The starting design is a nanobody against an HTH luxR-type domain-containing protein from Alphaproteobacteria.

Target: MTAQFALDESAGLKGQGNSVAGCARWPINLYDVMTPRQLEIMLLLCEGMVNKQIAYELDVSIATIKVHIRNAITRLGAKNRTNAVAIVAANSAIFRNAAG

Starting nanobody: QVQLQESGGGLVQAGGSLRLSCVASGRTDGKYSTVWFRQAPGKERKFVAAILSRFTNYAESVKGRFTISRDNAKNTVHLQMNSLKPEDTAVYYCHSHFWRLDEDYWGKGTQVTVSS

A model of the two together, with the target as the first chain:
């Protein structure tokens, strides 16, 4: 049961450069691309929070936040942090409204 | 050190409702976020709903029918599933990450079967 090796989340974004190369594809399901904790941090960045604020909000170290952001940038195939935030913001607007 | 246990699955007729629970036990102090996933036979595990620090999210296929909520006093996250369809048949898993521990956990899953 727990042997879920058939699914590898790291493969979900591998073709981003080409699978989204046809441009304006329908929004990526962000939970298929990055871990839930990476996505949560990226959503807080989209709210305009800086690393120190996120670390305080989640009660973790700034170093931990930086590691998760770096890993999220890689998972998204983004050029840099600014590009990663833009990708997440474009794909998260559909999902954010239920709570506020 | 933390254990997650799903409950509330079962067999239900199409159009019916079920309420799933994900109970966290062990050292659960601090903030945590929970995501429900489901896996139908022969299919990939798919996102269903999430309750995060400042957001909730739903897969498009369940939006308007499913509601995720949290009872902090009981360290429990619920997934209320209404207007169930045969397509909702799957094993449902909760996944929680505990920020202070910087650790995440999976439940063992609960079967939901929706008959026509």
């Amino acid at each position: 049961m727990t042997a879920q090796f058939a699914l590898d989340e790291s493969a979900g974004l591998k073709g981003q450069g080409n699978s989204v190369a046809g441009c304006a594809r329908w929004p990526i399901n962000l939970y298929d691309v990055m871990t839930p904790r990476q996505l949560e941090i990226m959503l807080l960045l989209c709210e305009g929070m800086v690393n120190k604020q996120i670390a305080y909000e989640l009660d973790v170290s700034i170093a931990t936040i930086k590691v998760h952001i770096r890993n999220a940038i890689t998972r998204l195939g983004a050029k840099n942090r600014t590009n990663a935030v833009a990708i997440v913001a474009a794909n998260s607007a559909i999902f954010r409204n239920a709570a506020g | 050190q933390v254990q997650l246990q799903e409950s509330g699955g079962g067999l239900v007729q199409a159009g019916g409702s079920l309420r799933l629970s994900c109970v966290a036990s062990g050292r659960t102090d601090g903030k945590y976020s929970t995501v429900w996933f489901r896996q139908a036979p022969g299919k990939e595990r798919k996102f269903v709903a999430a309750i995060l620090s400042r957001f909730t999210n739903y897969a498009e296929s369940v939006k308007g029918r499913f509601t995720i909520s949290r009872d902090n006093a009981k360290n429990t996250v619920h997934l209320q599933m209404n207007s169930l369809k045969p397509e909702d048949t799957a094993v449902y898993y909760c996944h929680s990450h505990f920020w202070r521990l910087d650790e995440d956990y999976w439940g063992k899953g609960t079967q939901v079967t929706v008959s026509s």

Numbering runs sequentially along each chain, without an antibody scheme, and mutations always refer to the binder. All structures and outcomes here are computed, and none is measured.

The binder's three CDR loops gather around a target helix. Binder S33, S53, H97 and W99 hydrogen-bond to target E40, while binder D102 and D104 form salt bridges with target R37. In CDR2, F55 rests against target L43, L44 and E47. Each design is compared with the parent sequence, the best so far, which stays unchanged unless a mutation is said to be kept.

## Design 1

What does V35P+Y58R+R100H do? It is predicted to be very damaging. Originally, binder V35 meets target Y31 and P36, binder Y58 meets target A98, and binder R100 pairs with target D59. The variant has no reliable placement. Proline may disrupt the binder's strand, but no mutation is isolated.

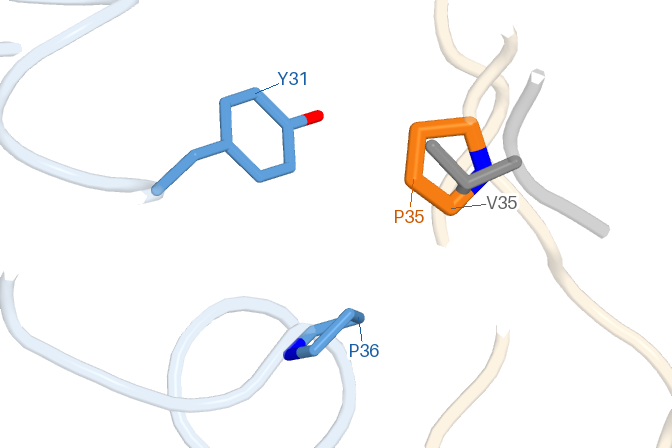
V35P near target Y31 and P36, with the old side chain gray, the new one orange and target residues blue. Only one of the repeated predictions is pictured each time, with dashes for its possible hydrogen bonds; the description keeps to bonds found in a majority of the models.

## Design 2

How does T56V fare? The modelled interface is about as good as before, although the pose shifts. This CDR2 threonine only grazes the target's tail, and valine makes no steady contact, so the hydroxyl seems dispensable.

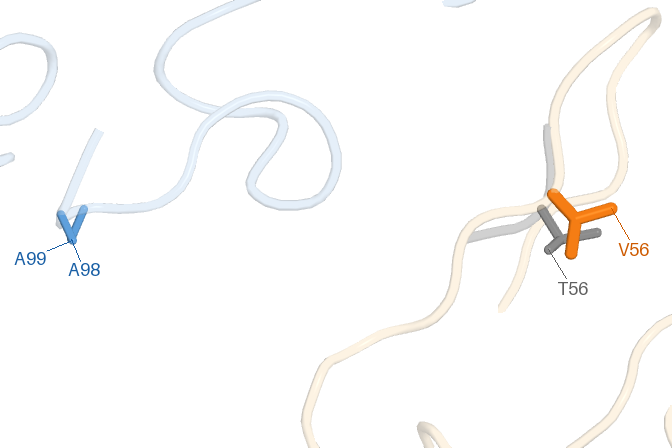
T56V beside target A98 and A99.

## Design 3

What follows from S53A? It is predicted to be tolerated. Alanine loses the side-chain hydrogen bond to target E40 but retains the backbone one, which apparently suffices in this part of CDR2.

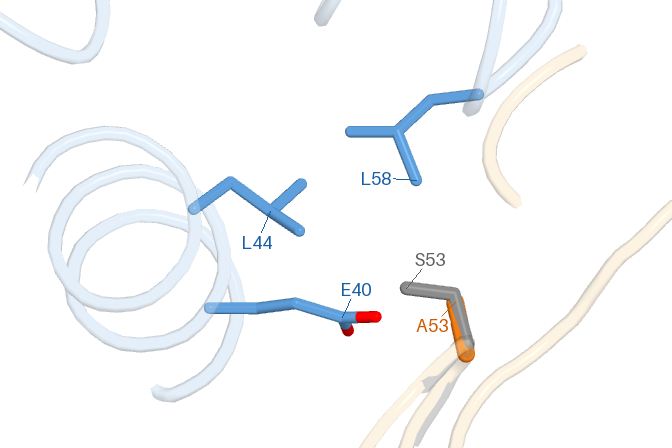
S53A with target E40, L44 and L58.

## Design 4

And R100S? This is predicted to be harmless. The CDR3 salt bridge to target D59 disappears, and serine merely brushes target V60. Exposed charge pairs often contribute little, which may apply here.

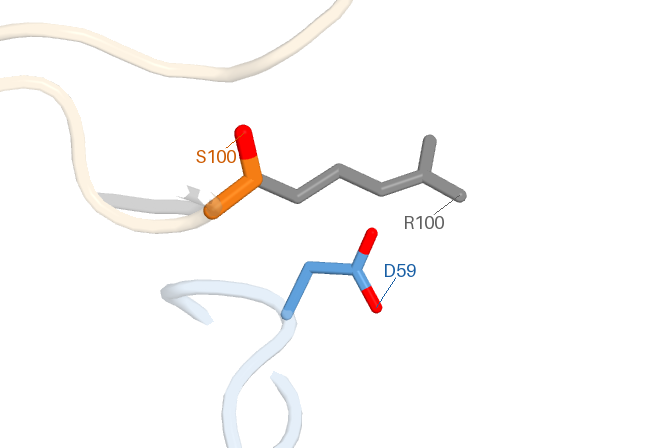
R100S near target D59.

## Design 5

How does S33Y+L52I+H97Y compare? It is inferior by the score. The pose moves, and binder positions 33, 53 and 97 lose their side-chain hydrogen bonds to target E40. Both tyrosines meet target R37, and isoleucine reaches target Y31. These contacts seem a poor exchange, though the mutations' effects cannot be separated.

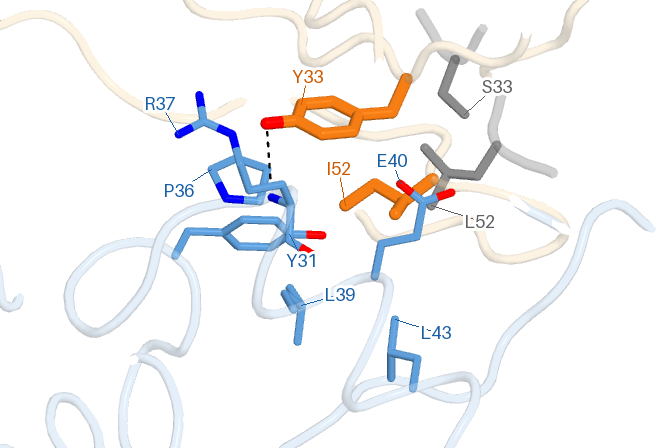
L52I and S33Y around target Y31, P36, R37 and E40.

## Design 6

What happens with T56D+H95R+H97E? The modelled interface deteriorates. In a shifted pose, binder D56 gains a backbone bond to target R96, while binder R95 largely loses histidine's contact with target P36. Binder E97 pairs with target R37, but binder positions 33 and 97 stop hydrogen-bonding to target E40, a plausible cost.

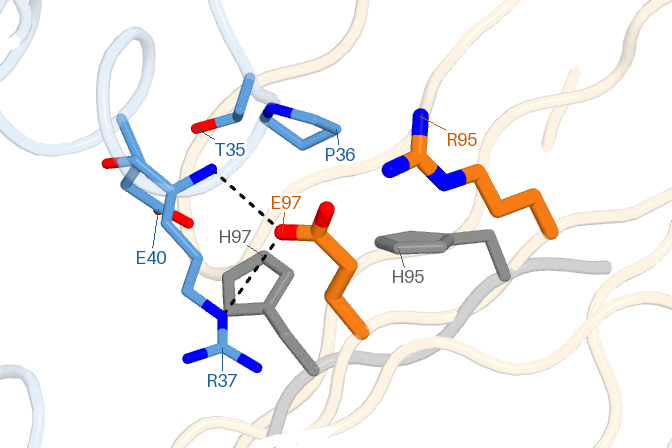
H97E and H95R near target P36, R37 and E40.

## Design 7

What about L52I alone? It is predicted to be harmful. Leucine lies against target E40, and isoleucine additionally reaches target Y31, L39 and L43. However, the pose shifts, and binder S53 and K31 each lose a hydrogen bond. Branching near the backbone may unsettle CDR2 despite the extra contacts.

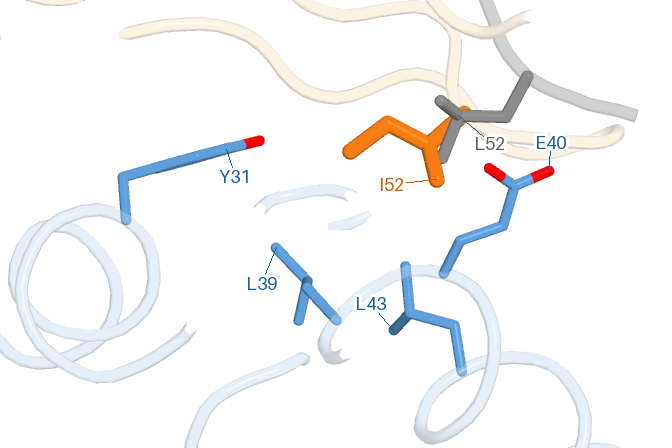
L52I among target Y31, L39, E40 and L43.

## Design 8

Where does K31L lead? It is predicted to be advantageous. In CDR1, lysine's salt bridge and hydrogen bond to target E57 give way to leucine against target L58, with a shift in pose. Covering nonpolar surface seems worth more here than pairing charges. K31L is kept in the parent sequence.

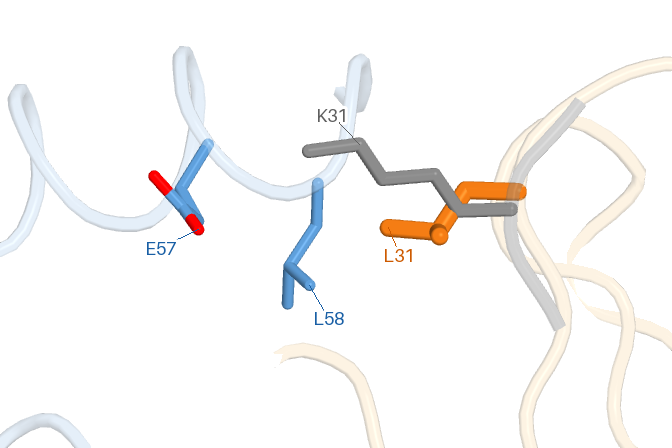
K31L beside target E57 and L58.

## Design 9

What is the effect of S33K? It is predicted to be severely damaging. Serine hydrogen-bonds to target E40, whereas the lysine variant finds no dependable pose. Although its charge complements glutamate, lysine is probably too long for this CDR1 site.

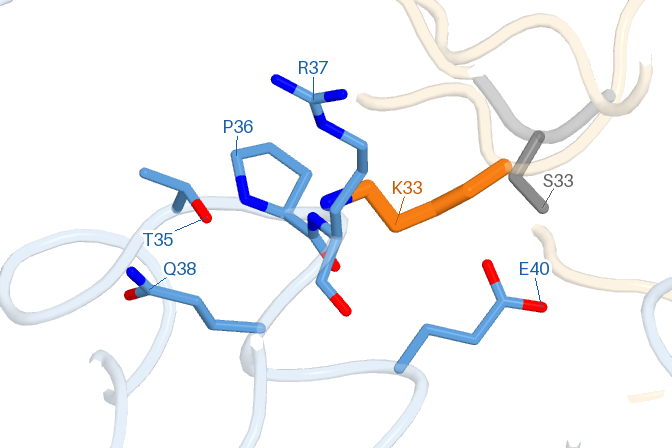
S33K laid onto the earlier pose, near target P36, R37 and E40.

## Design 10

How does Y58F perform? It is level with the parent sequence by the score. Tyrosine skims target F95 and phenylalanine skims target N97, suggesting a peripheral position with little use for a hydroxyl.

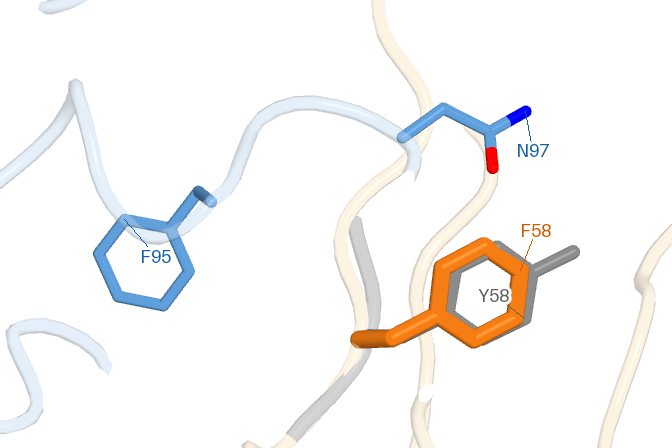
Y58F near target F95 and N97.

## Design 11

What comes of F55L+R100W+D102Q? The modelled interface deteriorates sharply, with no trustworthy pose. Binder R100 has little contact beforehand, but binder F55 covers target L43, L44 and E47, and binder D102 holds target R37 and H68. Altering either could be costly, but blame cannot be assigned.

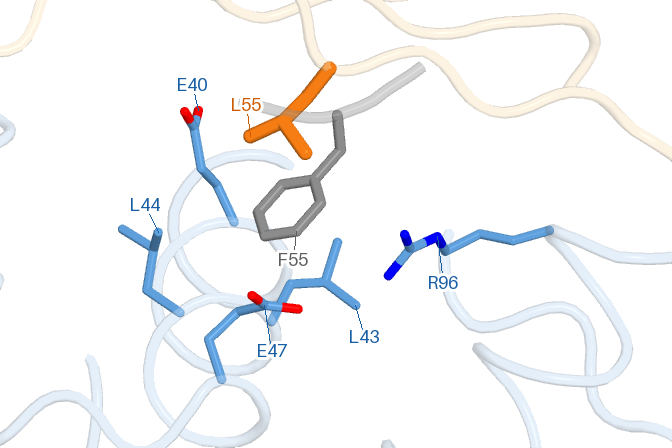
F55L laid onto the earlier pose, beside target L43, L44 and E47.

## Design 12

What does N57A bring? The modelled interface improves. Asparagine touches target F95, while alanine meets both target I94 and F95. Binder F47 and L52 join this patch, and binder R54 gains a backbone bond to target A98, although binder W99 loses its bond to target E40. A small nonpolar residue probably lets the target's tail settle closer. The parent sequence keeps N57A.

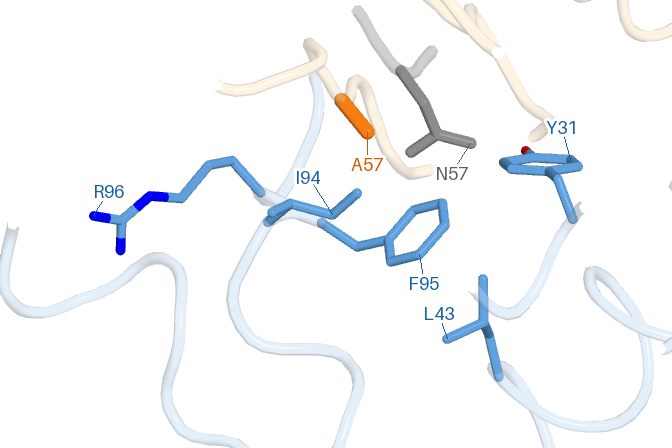
N57A with target Y31, I94 and F95.

## Design 13

How does H97F turn out? It is inferior by the score. Phenylalanine preserves histidine's contacts with target P36 and R37 but cannot hydrogen-bond to target E40. Tyrosine and glutamate also lack that bond in earlier designs, suggesting that it matters at this CDR3 position.

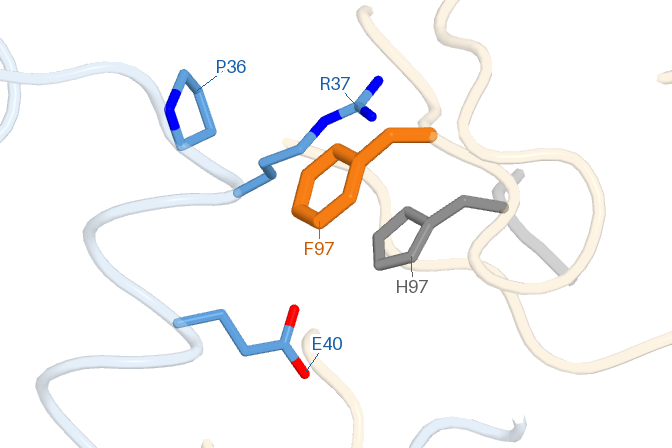
H97F against target P36, R37 and E40.

## Design 14

What about A50L? It is predicted to be damaging. Alanine only grazes target Y31, while leucine reaches target F95. The pose shifts, separating binder V35 and F37 from target Y31, and binder F47 from target I94. The added bulk may wedge these surfaces apart.

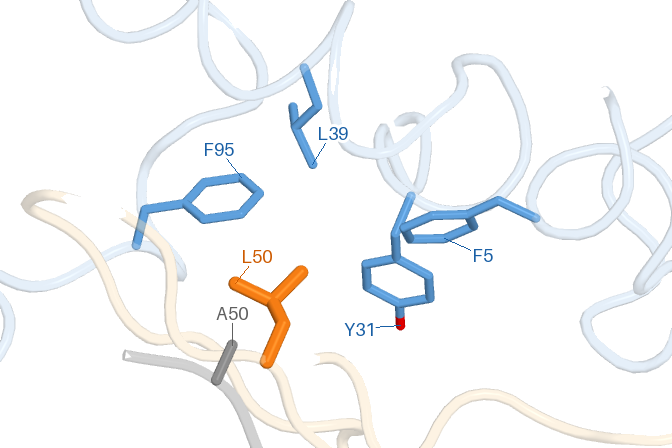
A50L near target Y31, L39 and F95.

## Design 15

How does R54M+W99Y+D102A fare? It is predicted to be very harmful. Methionine drops the salt bridge to target E57, and tyrosine hydrogen-bonds to target E40 but gives up target I41 and V60. Alanine abandons the bonds to target R37 and H68, and binder D104 also releases target R37. Any of these losses could contribute.

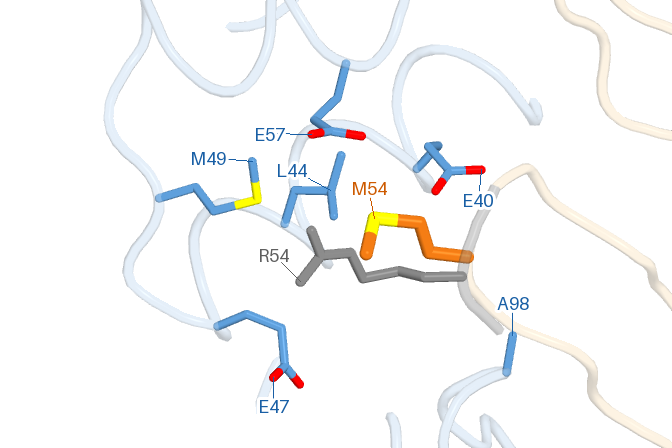
R54M near target L44, E57 and A98.

## Design 16

What does D102V do on its own? The modelled interface deteriorates greatly. Valine touches target H68 but forfeits aspartate's hydrogen bond there and both links to target R37. Binder contacts with target Y31 and L58 also disappear. The CDR3 carboxylate looks like an anchor, consistent with the poor designs carrying glutamine or alanine here.

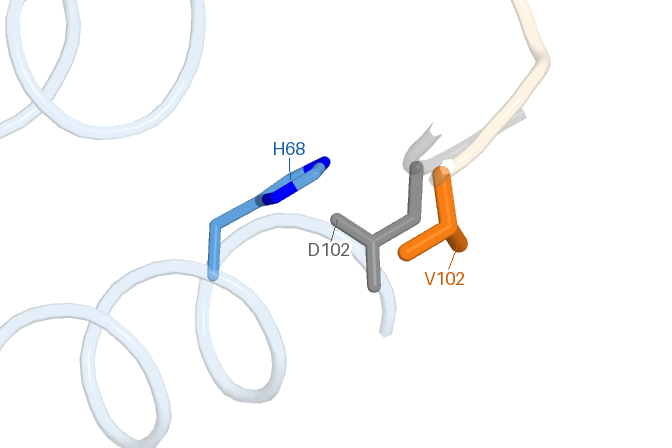
D102V near target H68, with the old binder laid onto the new pose.

## Design 17

How does T28I+F55W+Y58F compare? It is superior by the score. Binder position 28 still has no steady contact, and position 58 still skims target I94. Tryptophan meets the same target residues as phenylalanine: L43, L44, E47, F95 and R96. Its larger ring may cover them better, but the contacts do not settle the cause, and no mutation earns individual credit. All three are kept in the parent sequence.

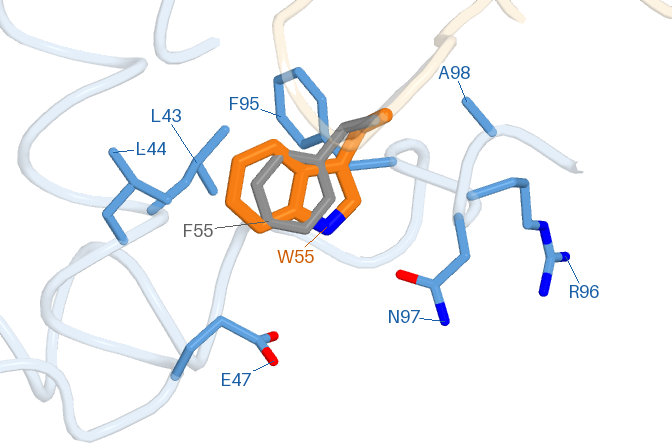
F55W among target L43, L44, E47, F95 and R96.

## Design 18

What follows from S33L? It is predicted to be highly damaging. Serine's hydrogen bond to target E40 vanishes, and leucine meets target W26 and Y31 in an altered pose. Binder V35 loses target Y31 and P36. As with lysine and tyrosine, the site seems unable to accommodate bulk.

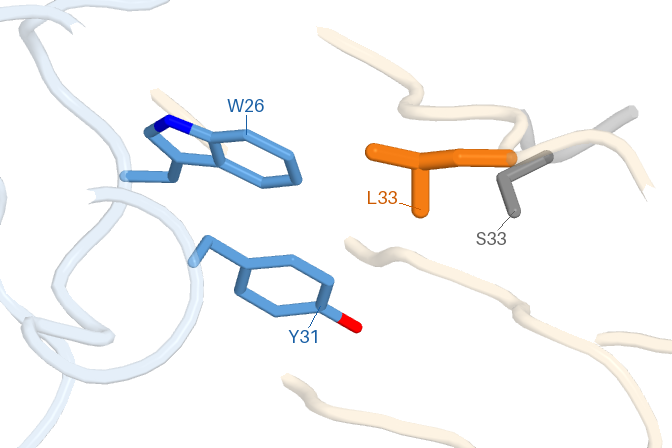
S33L near target W26 and Y31, with the old binder laid onto the new pose.

## Design 19

And S33D? It is far inferior by the score. Aspartate replaces a hydrogen-bond donor with a negative charge beside target E40, and binder H97 also loses its bond to that glutamate. Repulsion probably adds to the cost of replacing serine.

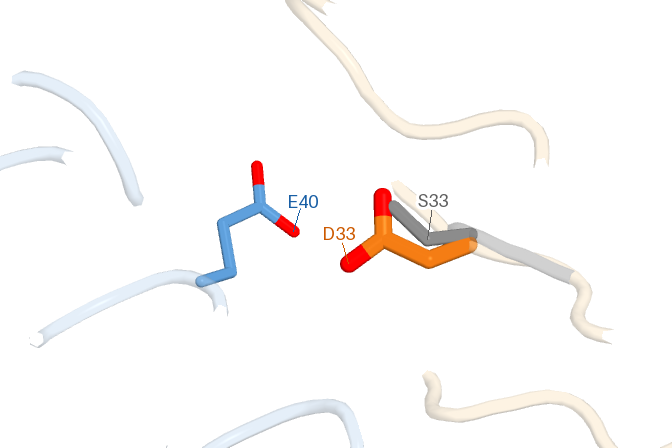
S33D near target E40, with the old binder laid onto the new pose.

## What the predictions favor

The best sequence is design 17, which carries T28I+K31L+F55W+N57A+Y58F and is predicted to be far superior to the start.

Final nanobody: QVQLQESGGGLVQAGGSLRLSCVASGRIDGLYSTVWFRQAPGKERKFVAAILSRWTAFAESVKGRFTISRDNAKNTVHLQMNSLKPEDTAVYYCHSHFWRLDEDYWGKGTQVTVSS

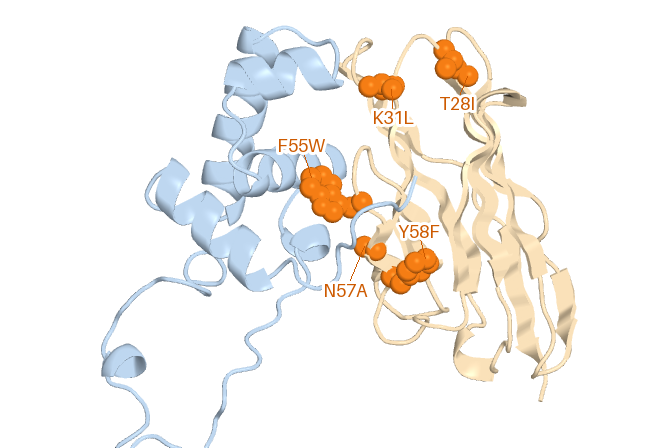
The final complex, with the target pale blue, the binder pale orange and side chains that differ from the start as orange spheres.

The predictions favor a polar core built on target E40 and R37. The glutamate is best served by a small neutral donor, serine, at binder position 33 and by histidine at 97. The arginine, together with target H68, favors aspartate at binder position 102.

Around that core, the modelled interface benefits from nonpolar contact: leucine at binder position 31 against target L58, and alanine at 57 against target I94 and F95. The best design also has tryptophans at binder positions 55 and 99, covering target L43 and L44 and target I41 and L58 respectively, though neither is tested alone. Binder positions 53, 56, 58 and 100 accept the single substitutions tried.

The predictions argue against bulk or charge at binder position 33, leucine at 50, isoleucine at 52, and giving up the polar bonds at 97 or 102. New contacts appear to be of little value when they displace the existing ones around target E40, R37 and Y31.